Designing an antibody against a plant ubiquitin-like domain

A binding site that mixes methionines with lysines poses two chemical problems at once: covering flexible, greasy side chains while accommodating positive charges beside them. Our target, the ubiquitin-like domain of Arabidopsis thaliana ubiquitin carboxyl-terminal hydrolase 6, presents such a site to an antibody Fv. All structures and binding outcomes here are computed predictions, untested by experiment.

Target sequence: PTVSVKWQKKVLDGIEIDVSLPPYVFKAQLYDLTGVPPERQKIMVKGGLLKDDGDWAAIGVKDGQKLMMMGTADEI

Starting antibody: VH: QVQLQQSGPRLVRPSQTLSLTCAISGDSDSDDVELDSWIRQSPSRGLEWLGRTSLFFGGGNDYAVSVKSRITVNPDTSRNQFTLQLNSVTPEDTALYYCARLILYSNGYEEYYWGQGTLVTVSS VL: QSALTQPASVSGSPGQSITISCTGTSSDIGDDVIISWYQQHPDKAPKVLLYDVSRRPSGVSSRFSGSKSGNTASLTISGLQAEDQADYHCSSISSDSPYVFGGGTKLTVL

Numbering is sequential along each chain, not by an antibody scheme. Each variant is built on and compared with the working design, the best so far.

Once heavy F57Y and E110G are made, the predicted interaction is undermined. Heavy Phe57 in CDR-H2 lies against target Met44, Lys46 and Gly47, while heavy Glu110 in CDR-H3 only grazes target Met70. The variant cannot be placed reliably, so any penalty for the added hydroxyl is conjecture.

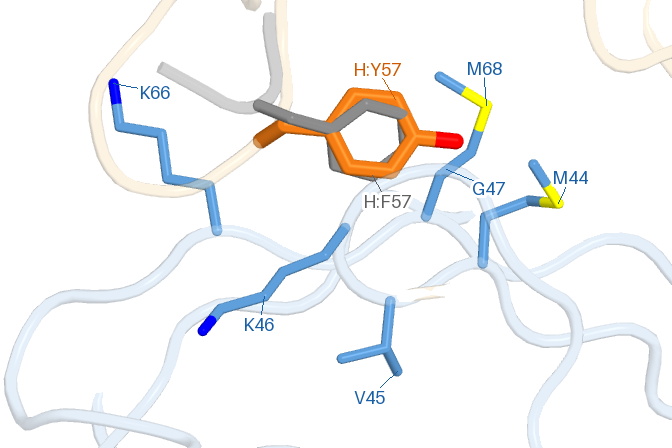
Heavy F57Y near target Met44, Lys46 and Gly47, with the old side chain gray, the new one orange and target residues blue. These views use one predicted model apiece and draw its polar contacts as dashes; the discussion ignores those that don't recur across predictions.

Heavy V33I with F57Y brings a decline in predicted affinity. Heavy Val33 in CDR-H1 rests on target Lys6 and Met68. Both mutations enlarge residues already in contact, so crowding is plausible, but no dependable structure emerges to show it.

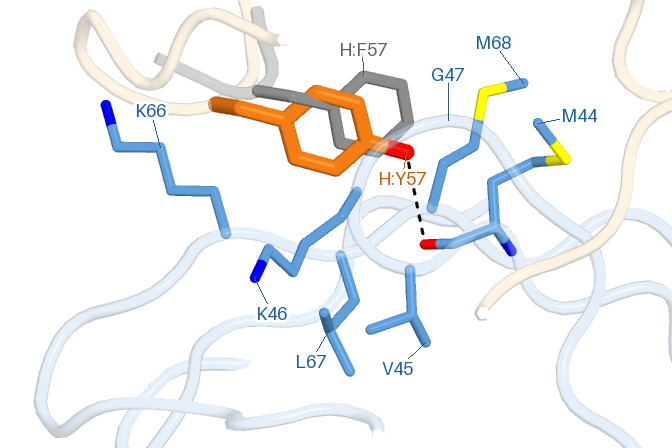
Heavy F57Y with target Met44, Lys46, Gly47 and Met68.

With heavy Y105A and light S95D, the antibody is expected to bind less avidly. Heavy Tyr105 brushes target Met68 and Met70, and light Ser95 in CDR-L3 hydrogen-bonds to the backbone of target Leu49. The new arrangement is uncertain, though a carboxylate may sit poorly near backbone carbonyls.

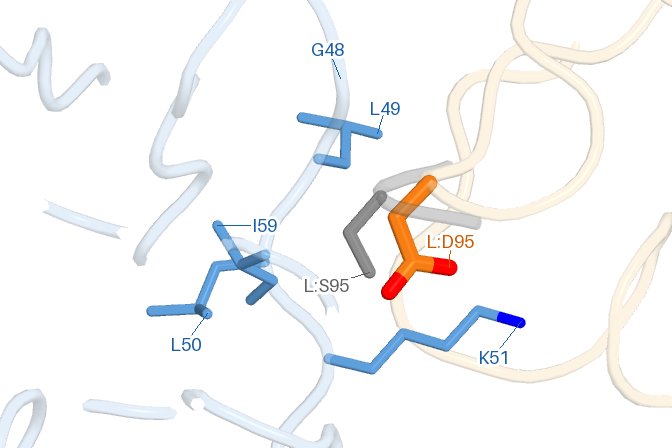
Light S95D beside target Gly48, Leu49 and Lys51.

For the light S27Q and S95W variant, the modelled interface binds worse. Light Ser27 in CDR-L1 originally hydrogen-bonds through its backbone to target Lys51. Tryptophan may be too bulky for the close approach of light Ser95 to target Leu49, although this complex is also too uncertain to interpret.

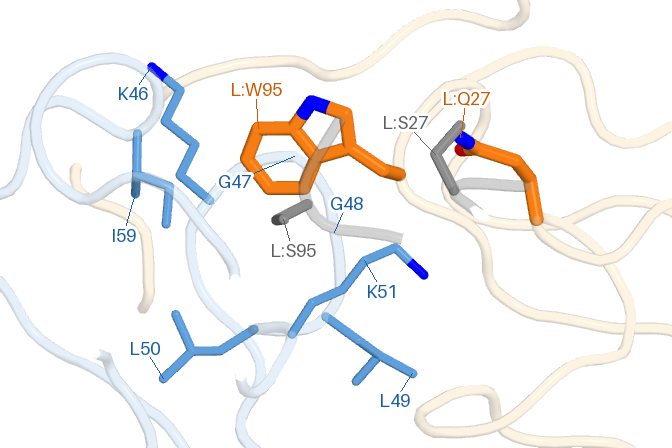
Light S95W and S27Q along target residues Lys46 to Lys51.

Once heavy G108I and light S94T are introduced, the predicted interaction strengthens, and both enter the working design. Heavy position 108 gives up marginal contact with target Met70 and Gly71, while light position 94 still skims target Gly48 and Leu49. Heavy Asp29 gains a salt bridge to target Lys9, but the mutated residues' own contacts do not explain the improvement.

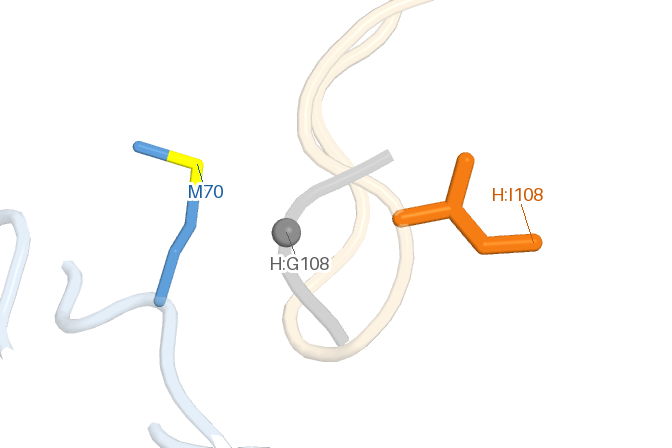
Heavy G108I near target Met70.

The heavy R52F and L104T variant is predicted to bind less tightly than the working design. Phenylalanine keeps heavy Arg52's packing on target Gly47 but loses the hydrogen bond to its backbone. Heavy Leu104 in CDR-H3 spans target Met44, Met68 and Met70, whereas the smaller, more polar threonine reaches only Met68. Either loss could matter.

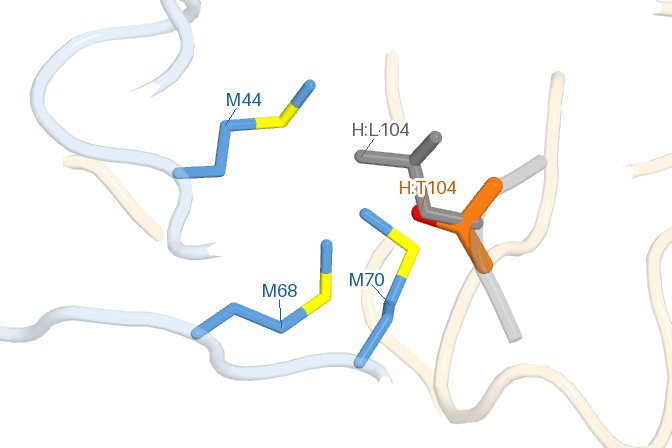
Heavy L104T with target Met44, Met68 and Met70.

Once heavy G60D and E110I are made, the computed interaction is strengthened, and both are kept. Neither position holds a stable target contact before or after, and the heavy Asp29 salt bridge disappears. Aspartate may suit nearby target Lys46, but the contacts at this stage leave the gain unexplained.

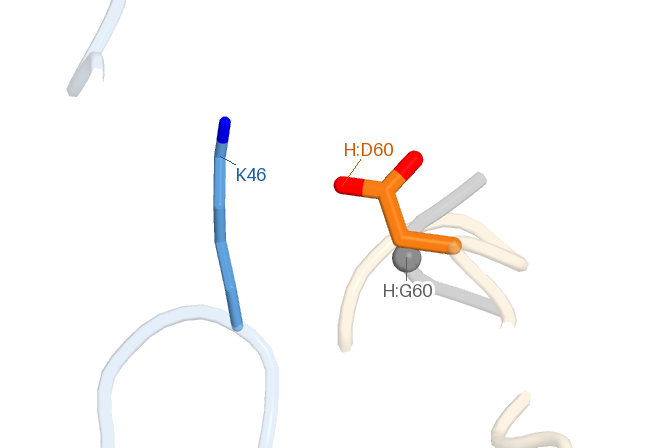
Heavy G60D near target Lys46.

Light V33E with V53A improves predicted affinity, and the pair carries forward. In CDR-L1, light position 33 trades a backbone hydrogen bond to target Lys42 for a salt bridge to target Lys51. Light Asp32 takes over the Lys42 bond while releasing target Lys51 and Asp52, and light Ile93 gains packing on target Met44. Light position 53 makes no lasting contact, so the CDR-L1 rearrangement is a plausible cause, though it is not isolated.

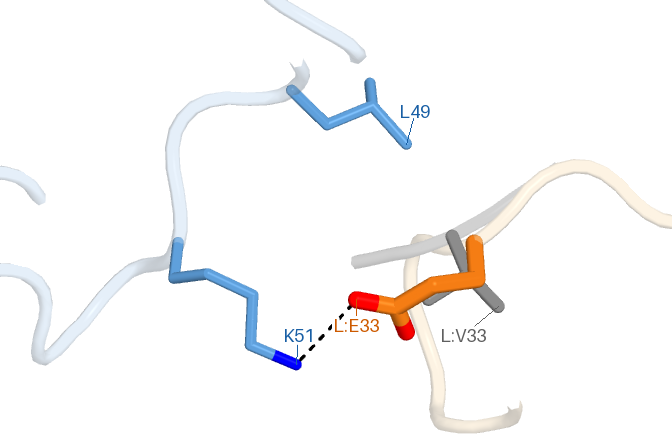
Light V33E beside target Leu49 and Lys51.

With heavy R52D and F57Q, the antibody is expected to bind far less avidly. Heavy Arg52's hydrogen bond to the target Lys46 backbone vanishes. Heavy Phe57 covers target Met44, Lys46, Gly47 and Met68, whereas glutamine merely grazes target Lys66. Together, these losses probably remove much of CDR-H2's grip.

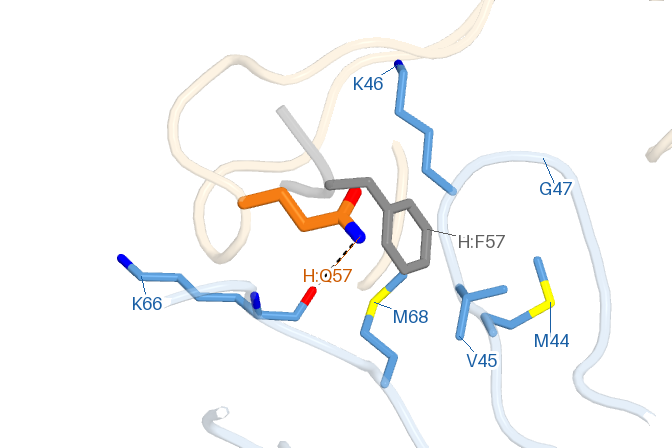
Heavy F57Q with target Met44, Lys46, Lys66 and Met68.

For the heavy L102M and Y109K variant, the modelled interface binds about the same, and the working design stands. Neither CDR-H3 position engages the target steadily before or after, which may explain the tolerance.

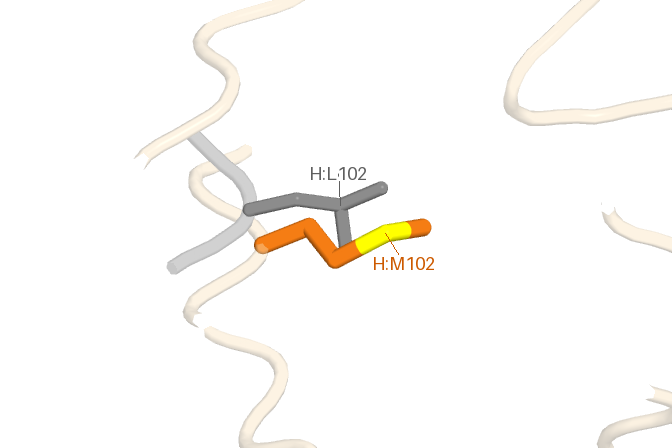
Heavy L102M, with no target residue close enough to draw.

Once heavy E111I and light D32L are introduced, the predicted interaction weakens sharply. Light Asp32, although near target Asp52, forms a salt bridge with target Lys27 and a backbone hydrogen bond to target Lys42; leucine keeps neither. Heavy position 111 has no stable contact either way. The antibody shifts, breaking heavy Arg52's bond to target Lys46 and heavy Leu104's contact with target Met44, which suggests that peripheral polar residues help orient it.

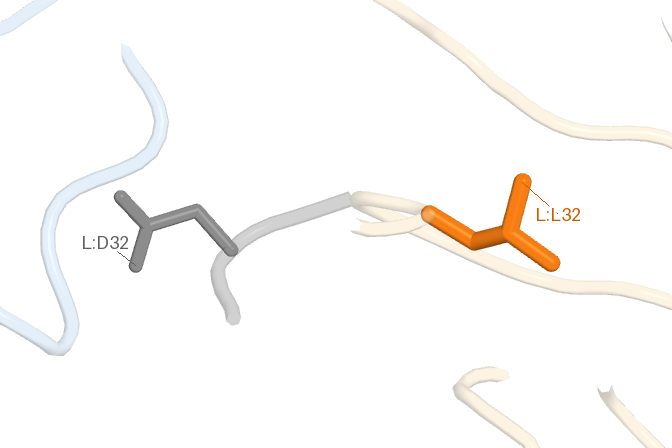
Light D32L, with the old antibody laid onto the new pose and no target residue close enough to draw.

The heavy F56L and light D52I variant is predicted to bind far less tightly. Heavy Phe56 lies on target Lys6, Lys66 and Leu67, while light Asp52 in CDR-L2 just reaches target Lys42. Losing a broad ring or a complementary charge could each hurt, but there is no trustworthy model of the new contacts.

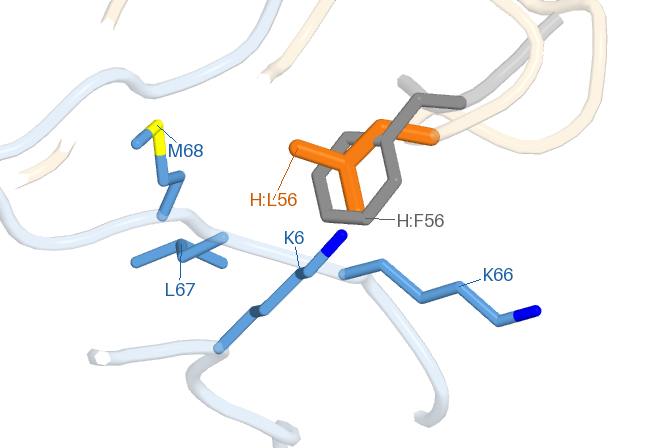
Heavy F56L among target Lys6, Lys66, Leu67 and Met68.

Once heavy F57W and light D52S are made, the computed interaction is severely undermined. Tryptophan retains target Met44, Lys46 and Gly47, loses Met68, and adds Val45 and a hydrogen bond to the Lys66 backbone. Light Ser52 loses touch with target Lys42, and heavy Ser106 loses its bond to the target Met69 backbone. The new contacts may fail to offset the extra bulk or the missing charge.

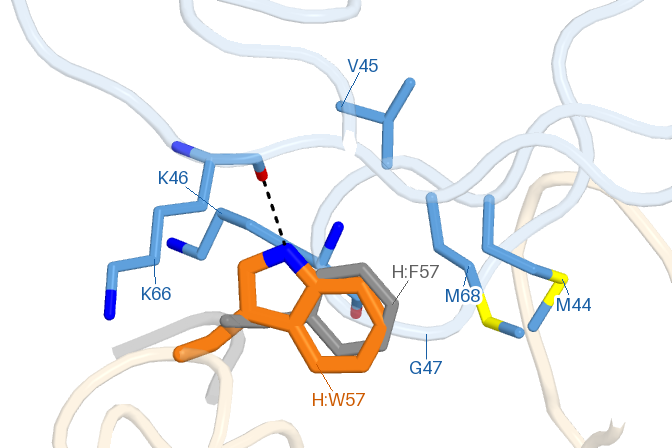
Heavy F57W with target Met44, Val45, Lys46 and Lys66.

Light E33Y with I93L raises predicted affinity, and both join the working design. Tyrosine replaces the salt bridge to target Lys51 with packing against target Leu49 and Lys51, whose hydrocarbon stem can support a ring. Light Leu93 touches target Met44 and Leu49 as isoleucine does, and heavy Leu104 regains target Met70. Better nonpolar coverage is a reasonable explanation for the pair's gain.

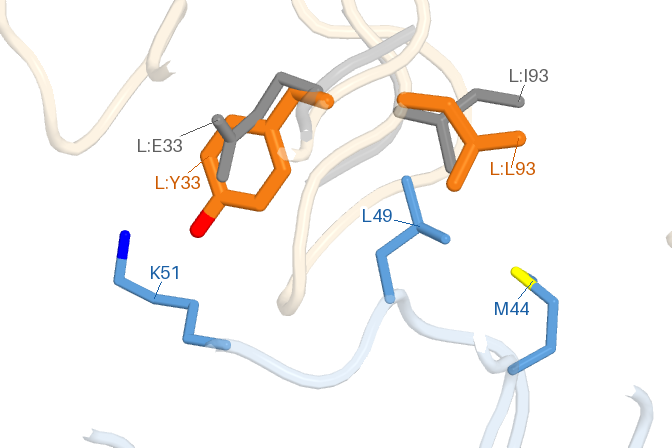
Light E33Y and I93L with target Met44, Leu49 and Lys51.

With heavy Y105I and light D32K, the antibody is expected to bind far less avidly. Light Lys32 forms a salt bridge with target Asp52, but gives up hydrogen bonds to target Lys42 and Asp52 and sits near the like charge of target Lys27. Heavy Ile105 grazes target Met68 but no longer Met70. Charge reversal may cost more than it gains, although the lost ring could contribute.

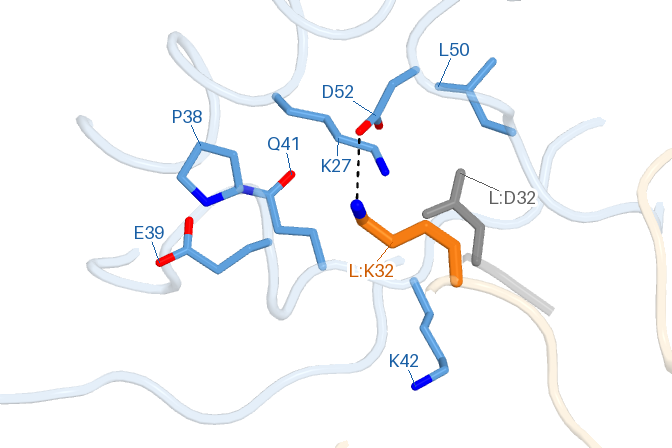
Light D32K among target Lys27, Lys42 and Asp52.

The best design overall: VH: QVQLQQSGPRLVRPSQTLSLTCAISGDSDSDDVELDSWIRQSPSRGLEWLGRTSLFFGGDNDYAVSVKSRITVNPDTSRNQFTLQLNSVTPEDTALYYCARLILYSNIYIEYYWGQGTLVTVSS VL: QSALTQPASVSGSPGQSITISCTGTSSDIGDDYIISWYQQHPDKAPKVLLYDASRRPSGVSSRFSGSKSGNTASLTISGLQAEDQADYHCSSLTSDSPYVFGGGTKLTVL

It carries heavy G60D, G108I and E110I with light V33Y, V53A, I93L and S94T, and is predicted to bind far better than the start. In its confidently modelled interface, heavy Asp60 forms a salt bridge with target Lys46, and heavy Ile108 rests on target Met70 and Gly71. Neither contact is established when those mutations first appear.

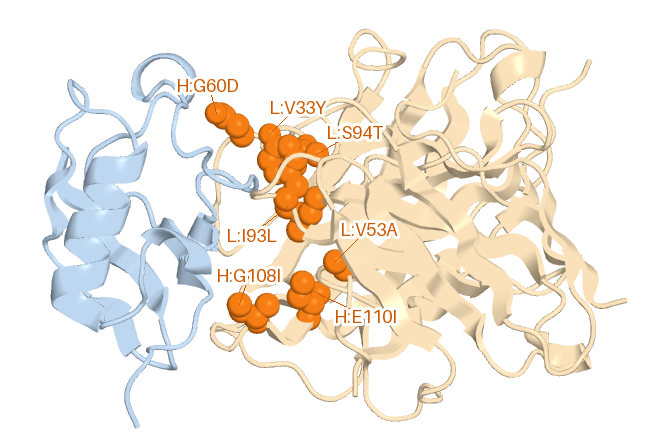
The whole complex, with the target pale blue, the antibody pale orange and side chains that differ from the start as orange spheres.

The predictions favor a hydrophobic center: leucine at heavy 104 across target Met44, Met68 and Met70, phenylalanines at heavy 56 and 57 alongside, and light Tyr33 and Leu93 around target Leu49. They also favor hydrogen bonds to the target backbone from heavy Arg52, heavy Ser106 and CDR-L3, with aspartates at heavy 60, light 32 and light 52 near target lysines. Because the mutations come in pairs, individual blame is tentative, but the predictions argue against replacing either phenylalanine, shrinking heavy Leu104, putting bulk or negative charge at light 95, or removing the acids at light 32 and 52.